A nanobody against a glyoxalase-family protein

The site on this bacterial glyoxalase/fosfomycin resistance/dioxygenase domain-containing protein poses a mixed chemical problem. Its strands expose greasy side chains interspersed with glutamines, while a neighbouring helix carries acidic residues. A binder has to cover the nonpolar surface without leaving polar groups stranded.

The target sequence is: MLIASITPVLPCEAIEPVVAFWSRLGFSVAVSVPHGEVLGFAILDDGQTQLMYQTRASLREDAAALADAAEGSRTLLFIKVDDLDAVHRAVGDAPGVFPKRQTFYGSTEFAVTDPAGHVVTFAQFPEQADAGTD

The starting nanobody is: QVQLVESGGGLVQAGASLRLSCAASGSSVLIRNNPMGWYRQAPGKQRELVAAINALGTSTNYADSVKGRFTISRDRAKNMVYLQMNSLKPEDTAVYYCNFNFGYLRFGYESWGQGTQVTVSS

Computed backbone of the complex, before any changes:
């Protein structure tokens, strides 16, 4: 196995709102780094996965080439979950992108915008096709 | 945050073996996705790297002075890192520290244990 892990780094204008959003989904702050009087970078994890957010101001100071590449960008995340209704309740009034729907490939899913403007699709698939479900 | 607790140090004769353990706790994803290492500091000397192991446990690096005698390993499920020290010499006498290090661009996050004393008598 050549790749040990993959972690997205999502640009944002402020760390604190994205921390609040993901905390409702079971994430906590593993690392945070100040930038002036605010936070400039955070690592969030839930014991299984992790996400990184960095403010555009902090990113510009650290790596101008990366800040240029990330300018105006939006990321689409596709996230498999075990309990879509619980996730739907937890995201609350986050701006919707599309409402709950059934898909050809067998998921129920919906999408919202996170506080940084990135799009997050949450999808629940049936438990294993060969497992008893009732 | 990552917290580290070392154990397994002690006083032994030259030629003996010891096994150091490092228990890591806190952010489990951060711990298992990053390299860890053992450092040591003898009296009057700078802290030096002894051994490092990558996130998956598939690649290791050793100081020349311990190659062939020491082995670093990790248990990713338990967040443990070990240092098997064989054929100990008096010059191995030091406080041994477990280290966790995460870097991203200009950011560094480092955690150190309290250290465990290893004393090798002739």
């Amino acid at each position: 196995m050549l790749i040990a892990s993959i972690t997205p780094v999502l640009p944002c204008e402020a760390i604190e709102p994205v921390v609040a959003f993901w905390s409702r989904l079971g994430f906590s702050v593993a690392v945070s780094v100040p930038h002036g009087e605010v936070l400039g970078f955070a690592i969030l994890d839930d014991g299984q996965t992790q996400l990184m957010y960095q403010t555009r101001a902090s990113l510009r100071e650290d790596a101008a080439a990366l800040a240029d590449a990330a300018e105006g960008s939006r990321t689409l995340l596709f996230i498999k979950v075990d309990d879509l209704d619980a996730v739907h309740r937890a995201v609350g009034d986050a701006p919707g992108v599309f409402p709950k729907r059934q898909t050809f490939y067998g998921s129920t899913e919906f999408a919202v915008t996170d506080p940084a403007g990135h799009v997050v699709t949450f999808a629940q698939f049936p438990e294993q096709a060969d497992a008893g479900t009732d | 945050q990552v917290q580290l607790v070392e154990s397994g140090g002690g006083l032994v004769q030259a030629g003996a073996s010891l096994r150091l353990s490092c228990a890591a706790s806190g952010s489990s994803v951060l711990i298992r996705n990053n390299p860890m290492g053992w450092y040591r500091q003898a009296p009057g000397k700078q802290r030096e790297l002894v051994a490092a192991i990558n996130a998956l446990g598939t690649s290791t690096n050793y100081a020349d002075s311990v190659k062939g005698r020491f082995t670093i390993s990790r248990d990713r499920a338990k967040n443990m890192v070990y240092l098997q020290m064989n054929s100990l010499k008096p010059e191995d006498t030091a406080v041994y520290y477990c280290n966790f290090n995460f870097g991203y661009l200009r950011f560094g996050y480092e955690s150190w244990g309290q250290g465990t004393q290893v004393t090798v008598s002739s």

Numbering runs sequentially along each chain, not by an antibody scheme. All structures here are computed, and every change in binding is a model's prediction rather than a measurement.

At the start, the nanobody's CDR3 lays F102, Y104 and F107 against the target's strands, and L105 and R106 against the helix. In CDR1, V29 rests on the target's D45 and the stretch from G47 to Q50. This molecule is the current lead until a design improves on it.

The first design, L105G, is predicted to be harmless. The binder's leucine lies against the target's D62, A63 and L66, whereas glycine only grazes D62. The salt bridge from the binder's R106 to D62 also goes, as does a backbone hydrogen bond from its Q1 to the target's A30. The leucine seems dispensable here, but with no gain the lead is unchanged.

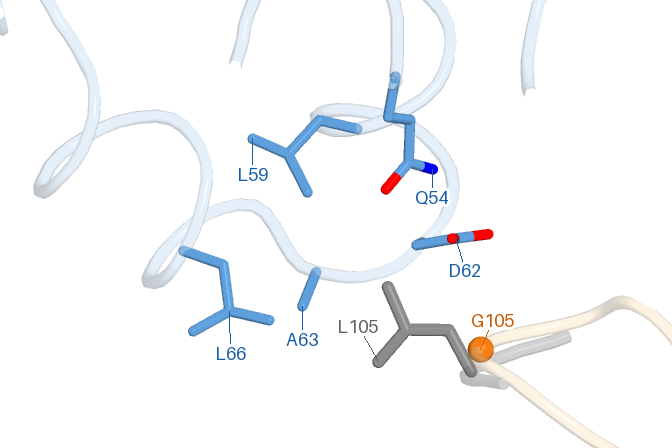
L105G near the target's D62, A63 and L66, with the old side chain gray, the new one orange and target residues blue. These views use one predicted model apiece and draw its polar contacts as dashes; some don't hold up in repeat predictions, and the text doesn't count them.

A55H+L105E is predicted to be harmful, and the model can no longer place the nanobody reliably. A55, in CDR2, has no consistent target contact in the lead. Glutamate at 105 would bring a negative charge beside the target's D62, a plausible repulsion, though the bulkier histidine could also be responsible.

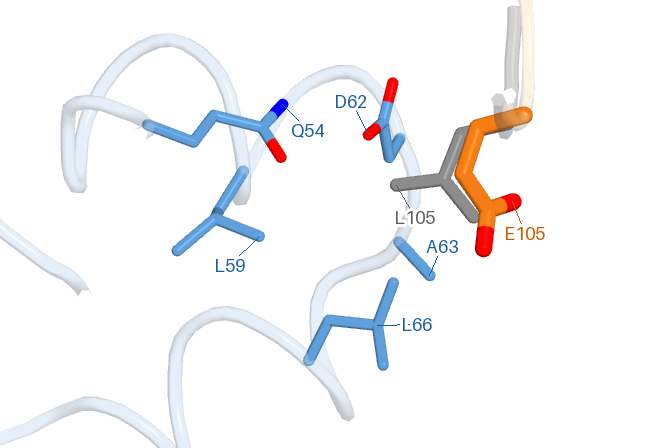
L105E with the target's D62, A63 and L66.

For Y104N, the prediction is severe harm. The CDR3 tyrosine covers the target's V9 and F41 and hydrogen bonds to Q54; with asparagine, no dependable binding arrangement emerges. A short amide probably cannot stand in for a ring on this hydrophobic patch.

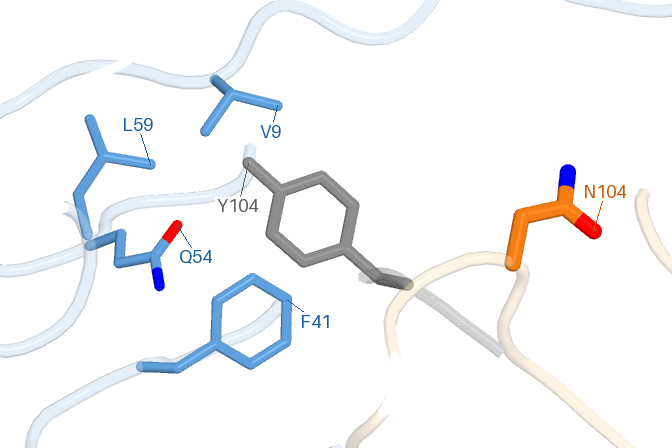
Y104N, laid onto the earlier design's pose, with the target's V9, F41 and Q54.

F107N is predicted to be very helpful. Phenylalanine touches the target's V33, F41 and D62. Asparagine keeps the contacts with V33 and F41 and makes a hydrogen bond to D62, although the binder's Y104 loses its bond to Q54. Where greasy strand meets acidic helix, a small hydrogen-bond donor appears to fit better than a nonpolar ring. This design becomes the current lead.

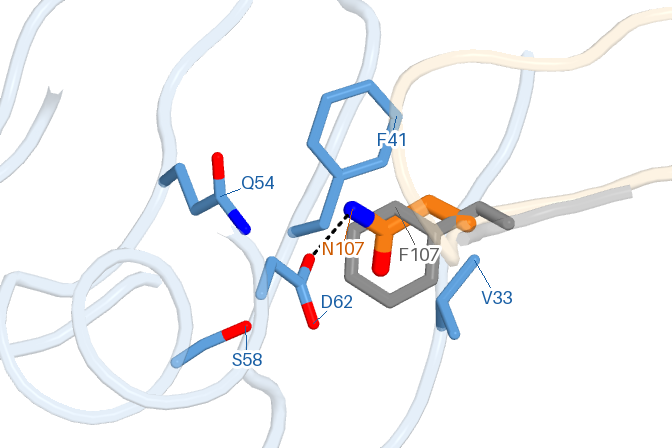
F107N among the target's V33, F41 and D62.

The replacement F102Y is predicted to do great harm. The binder's F102 sits on the target's F41, I43 and M52, but tyrosine retains only I43, and the binder's Y109 comes away from the target's V31. The added hydroxyl probably finds neither room nor a partner in this nonpolar cluster.

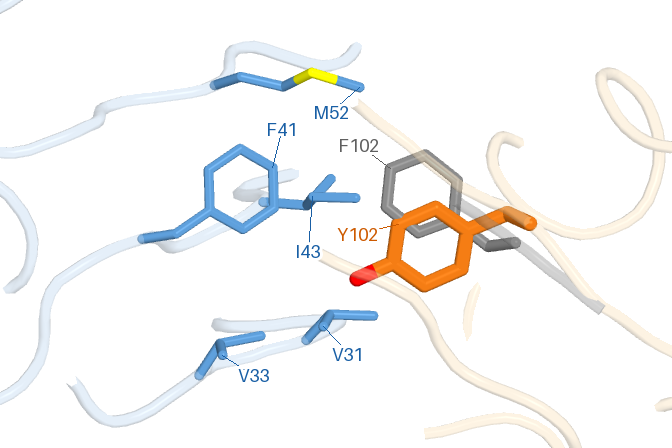
F102Y beside the target's F41, I43 and M52.

In CDR2, L56I comes out as harmless in the prediction. Leucine touches the target's L2 and A4, near the N terminus, and isoleucine reaches only A4. This peripheral contact seems tolerant of a change in branching, and the lead keeps its leucine.

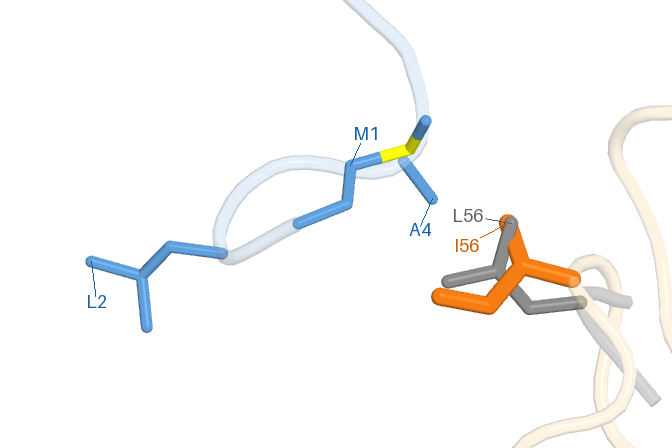
L56I by the target's M1, L2 and A4.

F102G is predicted to be very harmful. Without a side chain, the position loses the target's F41, I43 and M52 altogether. The binder's Y104 picks up M52 and its N33 hydrogen bonds to the target's Q50, but these adjustments apparently cannot make up for the missing ring.

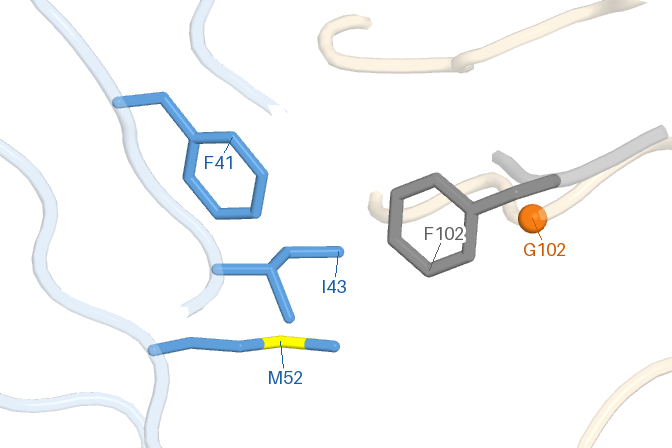
F102G with the target's F41, I43 and M52.

With L105G+R106T, the predicted effect is harmful. Glycine again gives up most of the helix contact. In the current lead, the binder's R106 forms salt bridges with the target's E61 and D62; threonine substitutes hydrogen bonds to D62, while the binder's N107 loses its own bond to that residue. Losing the positive charge is a reasonable suspect, but L105G was tried alone only in the starting background, so the blame is uncertain.

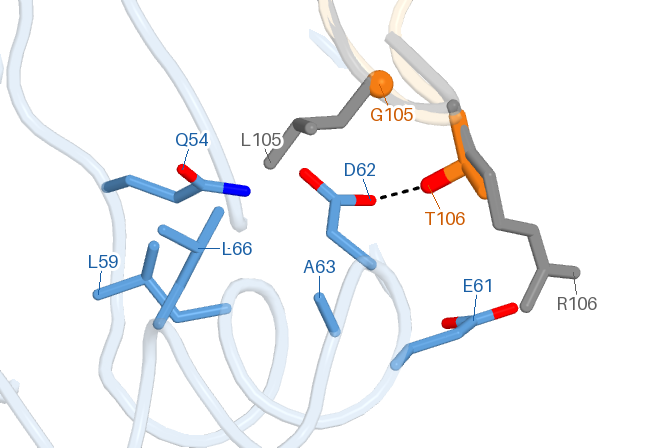
L105G+R106T along the target's E61, D62, A63 and L66.

N33Y+L105W is predicted to be helpful. In CDR1, asparagine only brushes the target's S5 and Q50, whereas tyrosine settles against both. Tryptophan meets the same target residues as leucine did, D62, A63 and L66, with a broader face. The binder's L30 gains the target's V31, and its S27 loses a hydrogen bond to the target's D45. Either ring could help by burying more surface, and both are carried forward in the new lead.

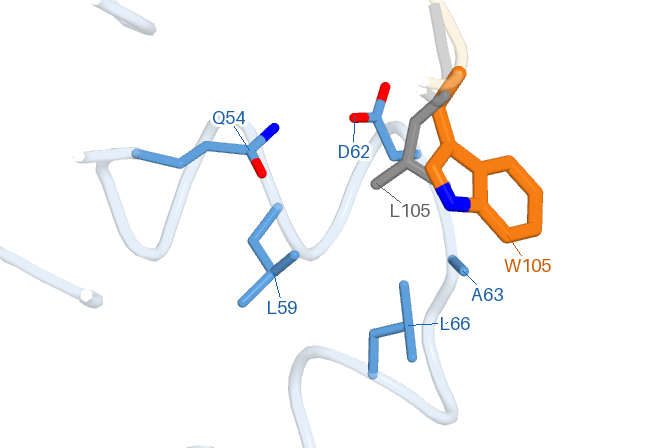
L105W against the target's D62, A63 and L66.

The next design, N107H, is predicted to be harmful. Histidine keeps asparagine's contacts with the target's V33 and F41 and its hydrogen bond to D62, and even adds a bond to Q54. The contacts do not explain the loss, though the earlier result with phenylalanine suggests that rings fit less well here.

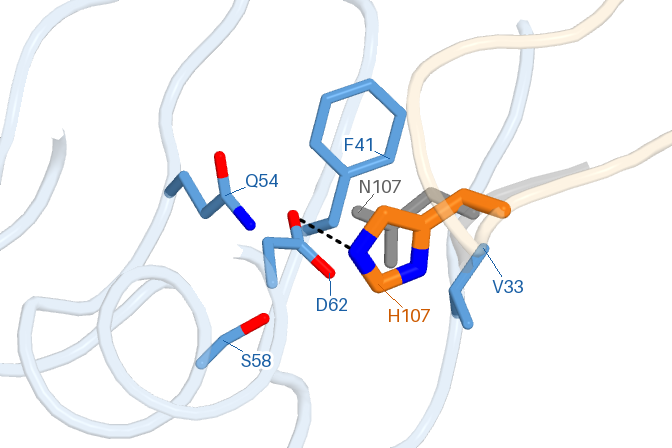
N107H among the target's V33, F41, Q54 and D62.

F102H+Y104F carries a large predicted harm. Of the target's F41, I43 and M52, histidine holds only I43. Phenylalanine at 104 keeps the target's V9 and F41 and adds M52, while the binder's N107 loses its bond to D62. The resemblance to F102Y points toward the polar ring at 102, although the replacements are not separated.

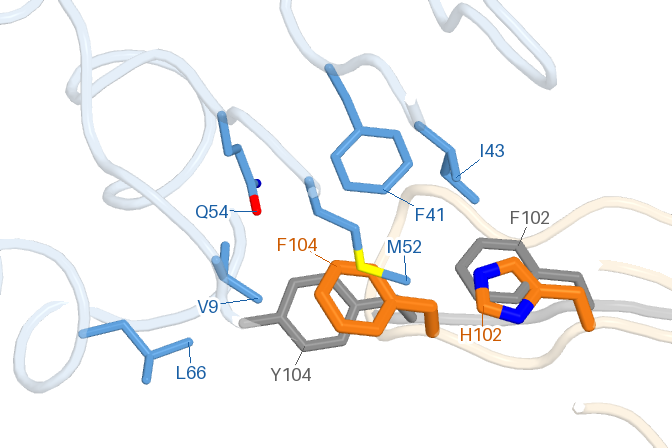
F102H+Y104F with the target's V9, F41, I43 and M52.

The model predicts Y104W+G108A to be helpful. Tryptophan keeps tyrosine's contacts with the target's V9 and F41, extends to L66 and restores a hydrogen bond to Q54. Alanine, like glycine, only skims the target's V33. The indole offers the more visible explanation, spanning strand and helix, but alanine may contribute by stiffening CDR3. Both join the current lead.

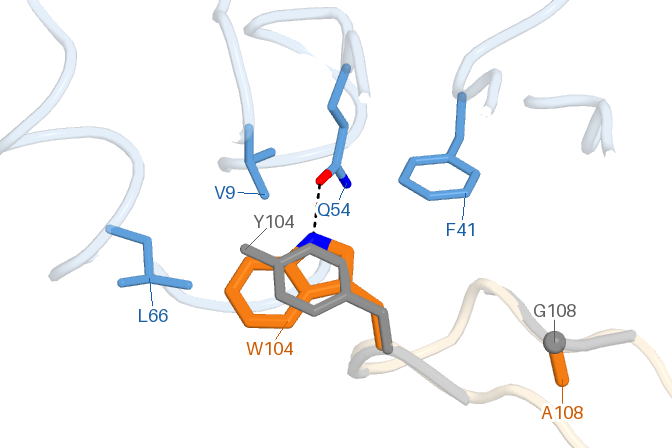
Y104W+G108A with the target's V9, F41, Q54 and L66.

S28N+Y109D is predicted to be severely harmful, leaving the complex without a trustworthy model. The binder's S28 makes only glancing contact with the target's G47, while its Y109 rests on the target's V31. Exchanging that ring for a carboxylate beside a valine seems the likelier problem, though neither replacement is tried alone.

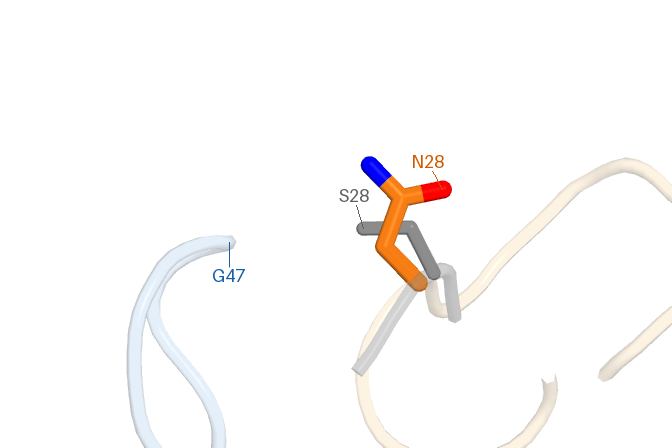
S28N, laid onto the earlier design's pose, near the target's G47.

For V29A+N107Y, great harm is predicted, and the nanobody's position becomes uncertain. In the lead, the binder's V29 nestles against the target's D45 and G47 through Q50, and N107 touches the target's F41 and bonds to D62. Alanine would fill less of the first site and tyrosine would return a ring to the second, so either could account for the result.

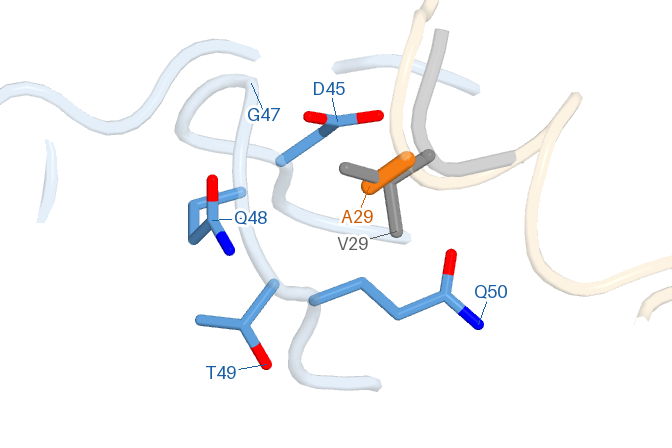
V29A beside the target's D45, G47, Q48, T49 and Q50.

F102L+A108G is predicted to be strongly harmful. Leucine keeps the target's I43 but loses F41 and M52, while position 108 remains in marginal contact with the target's V33. Earlier leads managed with glycine there, so the leucine is more suspect, which would mean that hydrophobicity without phenylalanine's flat shape and reach is not enough.

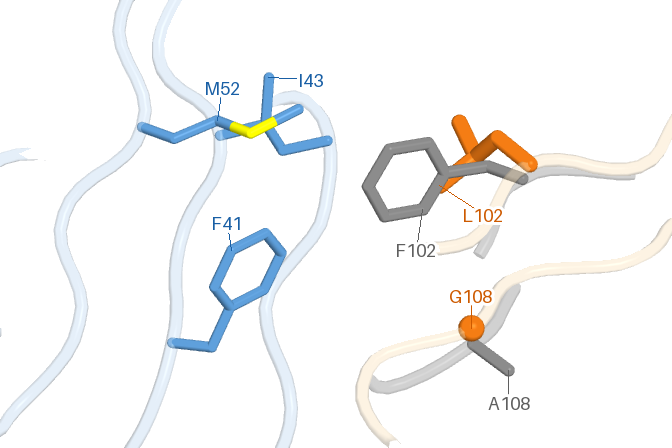
F102L+A108G with the target's F41, I43 and M52.

F102S+N107K is predicted to be very harmful, with no credible docked arrangement. Serine removes the ring from the target's F41, I43 and M52, and lysine displaces the short amide bonded to the target's D62. Lysine's charge might suit that aspartate, but its effect cannot be disentangled from the change at 102.

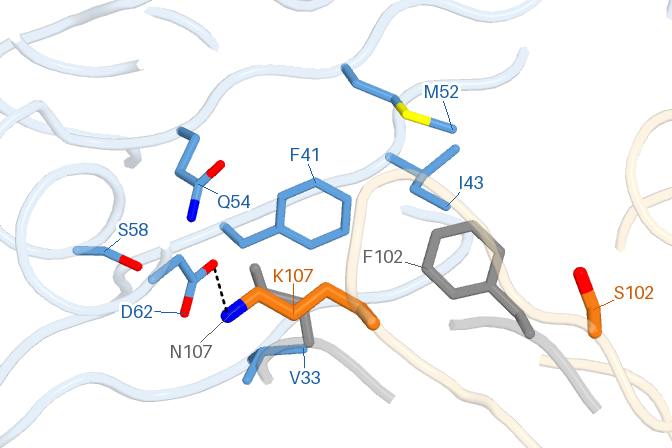
F102S+N107K with the target's F41, I43, M52 and D62.

The best design overall carries N33Y+Y104W+L105W+F107N+G108A. It is predicted to bind far better than the start, and its interface is modelled with confidence.

Its sequence is: QVQLVESGGGLVQAGASLRLSCAASGSSVLIRYNPMGWYRQAPGKQRELVAAINALGTSTNYADSVKGRFTISRDRAKNMVYLQMNSLKPEDTAVYYCNFNFGWWRNAYESWGQGTQVTVSS

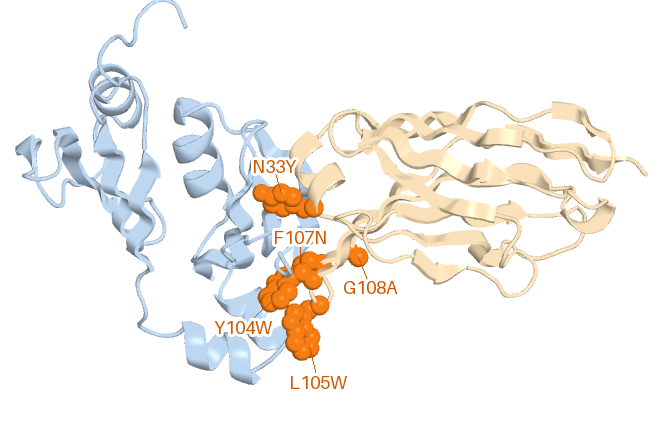
The whole final complex, with the target pale blue, the binder pale orange and the side chains that differ from the start as orange spheres.

The predictions favor a binder with an aromatic core and carefully placed polar groups beside it. Binder position 102 wants phenylalanine over the target's F41, I43 and M52, since every design that changes it fares far worse. Position 104 wants a large aromatic over the target's V9 and F41, with the best design's tryptophan also reaching L66 and Q54. At 107, asparagine bonded to the target's D62 is preferred to phenylalanine or histidine.

On evidence from paired replacements, the predictions also favor keeping the binder's R106 by the acidic helix, V29 against the target's G47 loop and Y109 on the target's V31, and including Y33, W105 and A108. Position 56 accepts leucine or isoleucine, and 105 tolerates glycine in the starting background. They argue against polar or smaller side chains at 102, a short amide at 104, rings at 107 and, more tentatively, acidic residues at 105 or 109.